Substitutions in a minibinder against an actinomycete protein

The target is a carboxymuconolactone decarboxylase-like domain-containing protein from Actinomycetes. All structures and binding changes here are computed predictions, not measurements.

Target sequence: MAEETAAPKADAAAPRSFTLSDTTAGPVGTRGTRVFIDKQSPKAYHALVETSEAVRAVAADAGLDRVLVELINLRVSQINGCAYCLSLHTKAALRVGETTQRLGVLAAWRDTELFTSRERAALALAEVTTDPADATAQEHAYDAARQVLTDDEISAVIWVAVTINAFNRVSIMSKHPVRGIPHQ

Starting binder, 63 residues: NRSEYYKYFRKTLKKLVERRKKDGKSSIEEIKEDIEDIADRYFNDDDDDELKAFVKKLLDKLE

Backbone model:
């Protein structure tokens, strides 16, 4: 219970820039000054993609369904604020059978009954993997996960969370744009 | 460096398809989903007709 009071530590530090991309937003990609680190260092990015392929195999072998993997990807991307990854993984989640209702409430998953005990354990693990500074929260999430997940599942959940955290940071620091038409 | 980026993209997708076919554990639909997931990682800048054409050709060969 005490560890819950530390959750909102960074909200005020991140300005809410929800008008910067309206009708006055600058041209996408035309600046040419932003380094896309995946394009700049493609060998390193390739290695990260190969790591994610191995993680996908670990998750499949452990028996994590694709909906759960996408829930982890989305929750981590929400915490880190990766708009590009939120766009990609919302599409991927819907493709594998997720619903807009569950996606809409995902950030508040603790306050709903829409997620199974296995999903809740995985989400808690993903959150403490994303912010690993709170050792008490880590132990609570890990102990809870051991009640409902196997060792293989725990390892896979943490690996998925580690990997999406890396991709988030690549896209955030590169300023990868979200593209598309609003109702595609 | 864009040429090198595309080379690694094609290499990654070809390796994925070969590994999945070799181990026989994935359905064609699962392989297509994996291809789309990897492609989404690389489609993060401009539309690129070469990448889109490569993905389409690869998906068509699976059917």
């Amino acid at each position: 219970m005490a560890e819950e009071t530390a959750a909102p530590k960074a909200d005020a530090a991140a300005p809410r820039s929800f008008t910067l991309s309206d009708t006055t937003a600058g041209p996408v990609g035309t600046r040419g000054t932003r380094v896309f680190i995946d394009k700049q260092s493609p060998k390193a990015y390739h290695a990260l993609v190969e790591t994610s392929e191995a993680v996908r195999a670990v998750a499949a072998d452990a028996g994590l369904d694709r909906v759960l993997v996408e829930l982890i990807n989305l929750r981590v991307s929400q915490i880190n604020g990766c708009a590009y990854c939120l766009s990609l993984h919302t599409k991927a989640a819907l493709r594998v059978g997720e619903t807009t209702q569950r996606l809409g409430v995902l950030a508040a998953w603790r306050d709903t009954e829409l997620f199974t005990s296995r999903e809740r354990a995985a989400l808690a693990l993903a959150e403490v993997t994303t912010d690993p500074a709170d050792a008490t929260a880590q132990e609570h999430a890990y102990d809870a996960a051991r009640q409902v997940l196997t060792d293989d599942e725990i390892s896979a959940v943490i690996w998925v969370a580690v990997t999406i955290n890396a991709f988030n940071r690549v896209s955030i620091m590169s300023k990868h744009p979200v593209r598309g038409i609003p109702h595609q | 460096n864009r040429s090198e980026y595309y080379k690694y993209f094609r290499k990654t997708l070809k390796k994925l398809v070969e590994r999945r076919k070799k181990d026989g554990k994935s359905s064609i639909e699962e392989i297509k989903e994996d291809i789309e997931d990897i492609a989404d990682r690389y489609f993060n800048d401009d539309d690129d007709d070469e990448l889109k054409a490569f993905v389409k050709k690869l998906l068509d060969k699976l059917e």

The binder lays two helices and a loop against a mostly helical site. Its first helix runs along target Asp38 to Glu53. Its second faces target Arg56, Arg66 and Arg95 with acidic side chains, then reaches Tyr45 and Phe167. The following loop lies by target Tyr84, His176 and Arg179. Each candidate is compared with the current lead, initially this design.

1. Problem: Does changing arginine 20 to lysine and glutamate 30 to phenylalanine leave binding unchanged? Solution: Yes, predicted binding is about the same. Lys20 gives up arginine's salt bridge to target Glu53, Phe30 only grazes target Arg66, and binder Asp37 loses its bridge to that arginine. Neither bridge seems essential, and the lead stays.

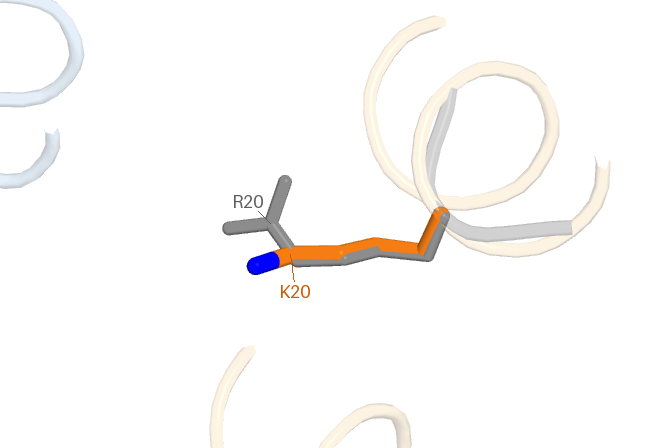
Arginine 20 to lysine, with no target residue near enough to draw; close-ups show old side chains gray, new ones orange and target residues blue. These views use one predicted model apiece and draw its polar contacts as dashes; the text counts only contacts that most of the models share.

2. Problem: Would phenylalanine 43 to arginine with asparagine 44 to valine be a gain or a loss? Solution: A predicted gain, and both carry forward. Phe43 offered a backbone hydrogen bond to target Tyr84. Arg43 lies against target Phe36, Tyr84 and His176 and pairs with Asp38, despite nearby Lys39. Val44 abandons asparagine's contacts, while binder Tyr6 gains a hydrogen bond to target Lys39. Arginine plausibly suits this aromatic and acidic patch, though its contribution is not isolated.

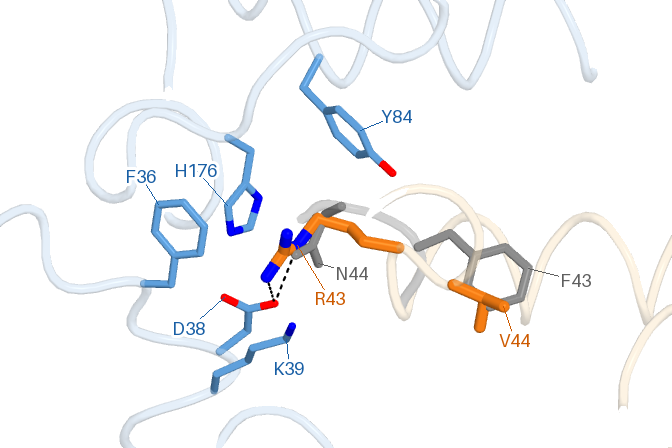
Phenylalanine 43 to arginine and asparagine 44 to valine, with target Phe36, Asp38, Lys39, Tyr84 and His176.

3. Problem: Is glutamate 33 to aspartate with arginine 41 to leucine deleterious? Solution: No, the pair is predicted to help and joins the lead. On the second helix, Asp33 turns a glancing contact with target Arg95 into a salt bridge. Leu41 keeps the backbone hydrogen bond to target Tyr45 and the contact with Phe167, probably suiting these nonpolar neighbors better than a charge. Either could be responsible.

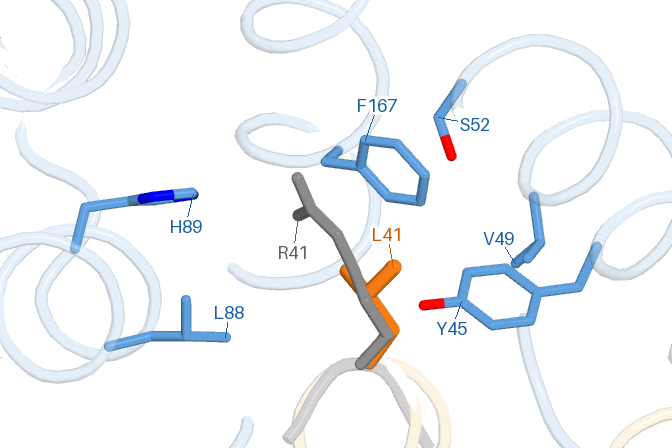
Arginine 41 to leucine, with target Tyr45, Val49, Leu88 and Phe167.

4. Problem: What does glutamate 4 to glycine do to affinity? Solution: Nothing meaningful in the prediction, so the lead stands. Glu4, early in the first helix, rests on target Pro42, which glycine hardly reaches. That contact may matter little, or be offset by binder Leu41 newly meeting target Val49.

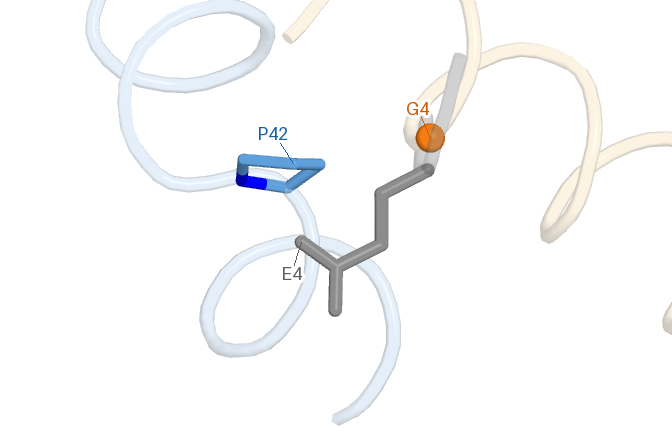
Glutamate 4 to glycine, with target Pro42.

5. Problem: Could tyrosine 5 to methionine with tyrosine 42 to tryptophan weaken the interaction? Solution: Yes, it is predicted to, and both are dropped. Tyr5 hydrogen-bonds to target Asp38 and covers Lys39, Pro42 and Tyr45; methionine retains only Lys39. Trp42 keeps target Tyr45 and adds a backbone bond to Lys39, but loses Val49 and the hydrogen bond to His46. The binder also settles differently, suggesting that one or both tyrosines help seat it.

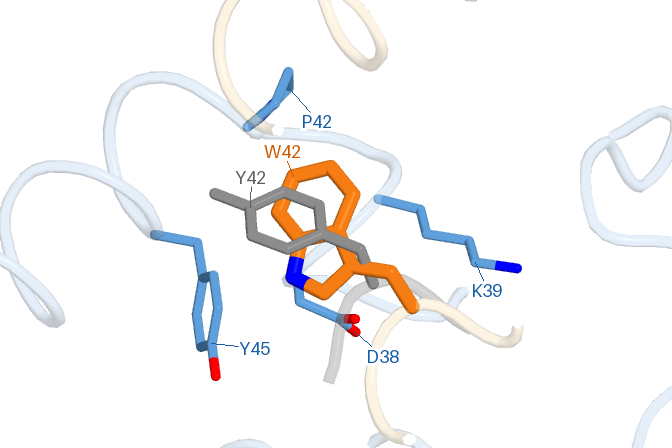
Tyrosine 42 to tryptophan, with target Asp38, Lys39, Pro42 and Tyr45.

6. Problem: Does changing asparagine 1 to phenylalanine and tyrosine 8 to lysine leave binding unchanged? Solution: No, predicted binding falls sharply, and the lead stays. Phe1 loses asparagine's hold on target Pro42 and the Gln40 backbone. Tyr8 spans target Pro42, Lys43 and His46, whereas lysine reaches only His46. Losing that broad ring may be costly, but the substitutions are not tested apart.

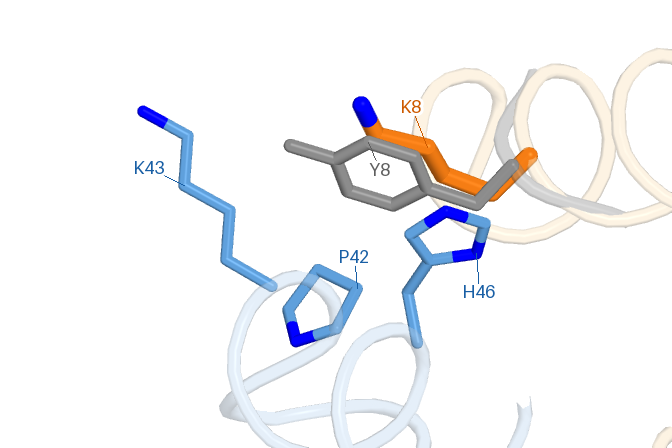
Tyrosine 8 to lysine, with target Pro42, Lys43 and His46.

7. Problem: Would tyrosine 6 to asparagine with leucine 16 to proline be a gain or a loss? Solution: A predicted loss, so neither is kept. Asn6 lacks tyrosine's hydrogen bond to target Lys39. Leu16 only brushes target Glu53, so proline removes little contact, but it cannot donate a backbone hydrogen bond and may distort the first helix.

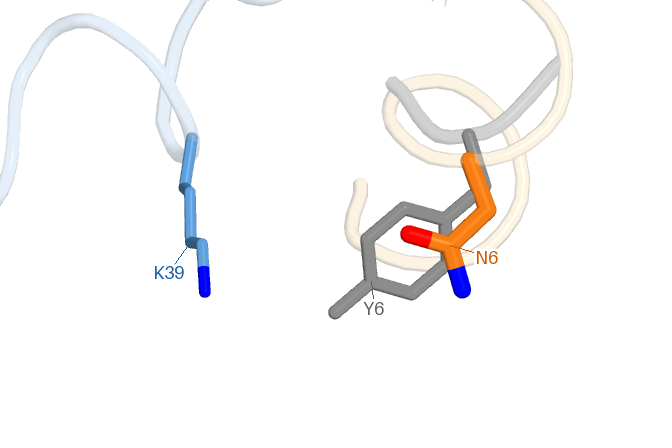
Tyrosine 6 to asparagine, with target Lys39.

8. Problem: Is glutamate 4 to leucine with tyrosine 42 to leucine deleterious? Solution: Yes, severely so in the model, and the lead is retained. Leu4 still meets target Pro42. Leu42 touches target His46 and Val49 but loses Tyr45 and the hydrogen bond to His46, while binder Tyr5 lets go of target Asp38 and Tyr45. Since position 4 tolerated glycine, suspicion falls mainly on losing Tyr42.

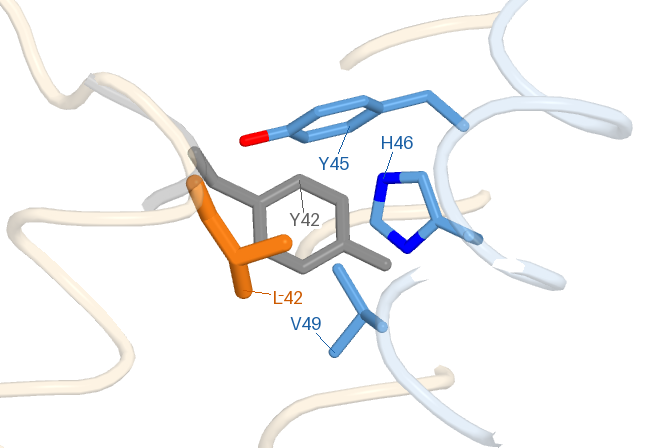
Tyrosine 42 to leucine, with target Tyr45, His46 and Val49.

9. Problem: What do glutamate 36 to leucine and aspartate 46 to histidine do to affinity? Solution: Predicted affinity holds steady, and neither is adopted. Leu36 forfeits salt bridges to target Lys91 and Arg95, His46 in the binder's loop loses a faint contact with target Arg179, and the binder repositions. Those bridges may be dispensable, or the two effects may cancel.

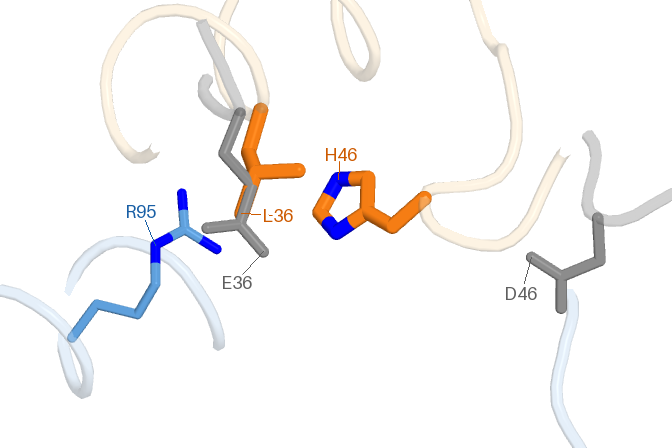
Glutamate 36 to leucine and aspartate 46 to histidine, with target Arg95.

10. Problem: Could aspartate 46 to leucine alone weaken the interaction? Solution: Unlikely; it is predicted to strengthen it and enters the lead. Aspartate scarcely reaches target Arg179, and leucine has no lasting partner. Binder Asp37 is no longer near the like charge of target Glu70, but that also happens in unsuccessful candidates, so the contacts leave this gain unexplained.

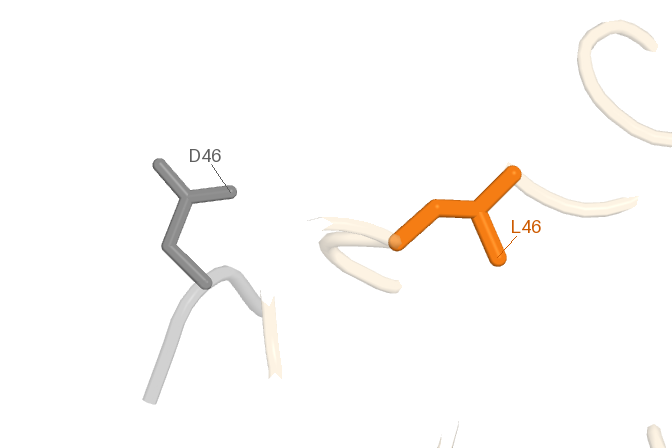
Aspartate 46 to leucine, with no target residue near enough to draw.

11. Problem: Does changing glutamate 4 to aspartate and tyrosine 6 to histidine leave binding unchanged? Solution: No, predicted binding goes down, and the lead stands. Asp4 only skims target Pro42, and His6 loses the hydrogen bond to target Lys39. Given the tolerance for glycine at position 4, replacing Tyr6 is the likelier cause.

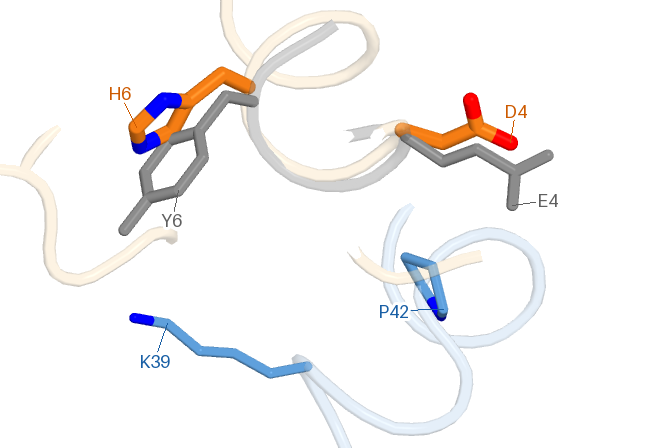
Glutamate 4 to aspartate and tyrosine 6 to histidine, with target Lys39 and Pro42.

12. Problem: Would tyrosine 5 to valine with arginine 43 to histidine be a gain or a loss? Solution: A large predicted loss; both are discarded. Val5 keeps target Lys39 and Pro42 but loses Asp38 and Tyr45. His43 stays against target Tyr84 and His176 and adds backbone bonds, yet loses Phe36 and the salt bridge to Asp38. Removing both of these partners of target Asp38 may explain the drop.

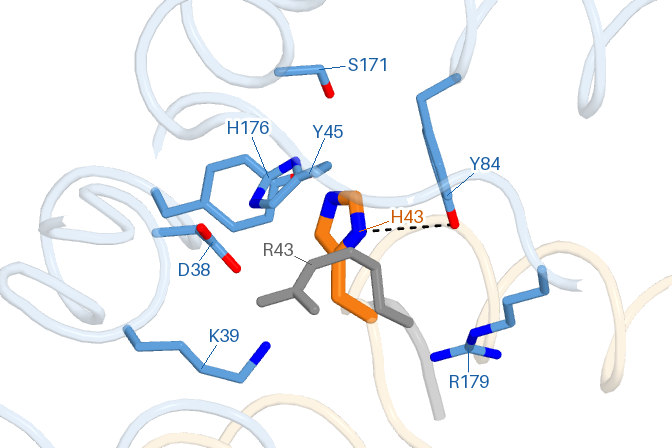
Arginine 43 to histidine, with target Asp38, Lys39, Tyr84, His176 and Arg179.

13. Problem: Is leucine 41 to phenylalanine with arginine 43 to lysine deleterious? Solution: Yes, strongly so by prediction, and the lead stays. Phe41 trades target Phe167 for Val49, Leu88 and His89. Lys43 preserves the bridge to target Asp38 but loses Phe36 and the hydrogen bond to His176. The ring may be too bulky, or lysine's charge may be no replacement for arginine's flat, hydrogen-bonding tip.

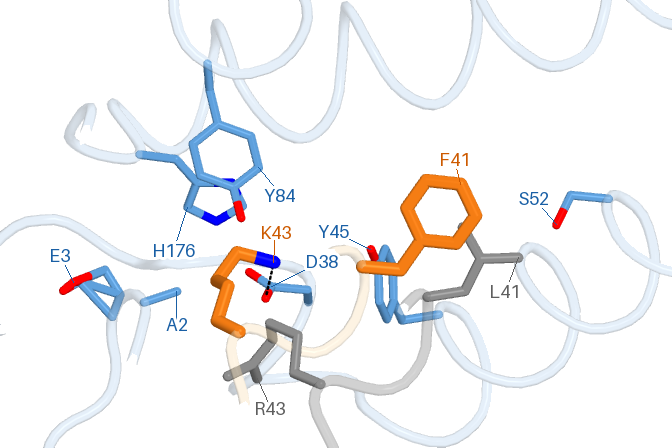
Leucine 41 to phenylalanine and arginine 43 to lysine, with target Asp38, Tyr45, Ser52, Tyr84 and His176.

14. Problem: What does aspartate 47 to threonine do to affinity? Solution: It lowers predicted affinity and is not kept. Neither loop residue holds any contact with the target, so the interface offers no explanation; the loop's own shape may be involved.

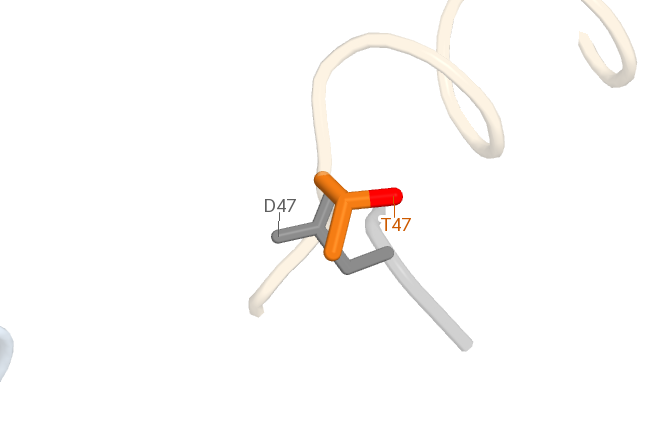
Aspartate 47 to threonine, with no target residue near enough to draw.

15. Problem: Could arginine 2 to glutamate with threonine 12 to serine weaken the interaction? Solution: Unlikely; predicted binding strengthens, and both are kept. Arg2 has no partner, whereas Glu2 bridges to target Lys39. Ser12 preserves the hydrogen bond to target His46, and binder Arg19 gains a bridge to target Glu50. The charge reversal is a plausible, unisolated cause. Binder Tyr6 loses its bond to target Lys39 and Tyr5 leaves target Tyr45, so neither contact appears indispensable.

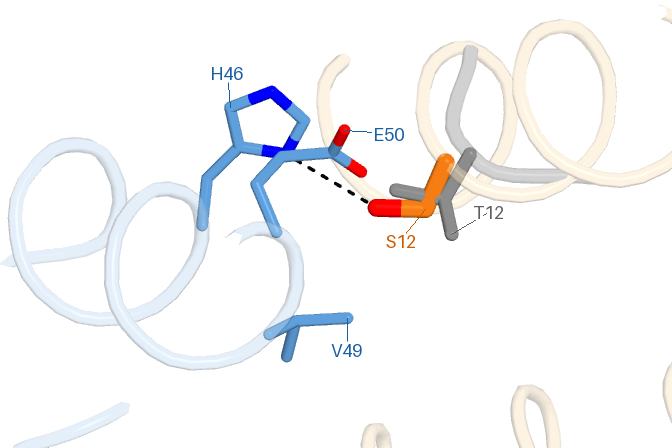
Threonine 12 to serine, with target His46, Val49 and Glu50.

This candidate is the best overall, with a confidently modelled interface and far better predicted binding than the start. It carries Glu2, Ser12, Asp33, Leu41, Arg43, Val44 and Leu46.

Final sequence: NESEYYKYFRKSLKKLVERRKKDGKSSIEEIKDDIEDIADLYRVDLDDDELKAFVKKLLDKLE

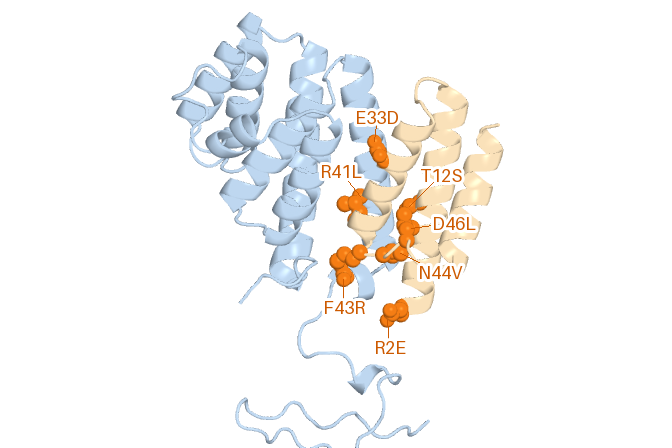
The final complex, target pale blue and binder pale orange, with side chains that differ from the start as orange spheres.

The predictions favor tyrosines at binder positions 5, 8 and 42, covering the target helix from Asp38 to Val49. They favor leucine at 41 beside target Phe167, and arginine at 43 to pair with target Asp38 among aromatic neighbors. Around this core, they favor acids at 2 and 33, facing target Lys39 and Arg95, and a small hydroxyl at 12 for target His46. Most of these preferences come from paired substitutions, so individual credit is uncertain. Leucine at 46 and aspartate at 47 are each favored on their own, without a clear contact explanation.

The predictions argue against replacing those tyrosines or Tyr6, exchanging Arg43 for lysine or histidine, enlarging Leu41, or putting proline inside the first helix. Position 4 and several outlying salt bridges appear more forgiving.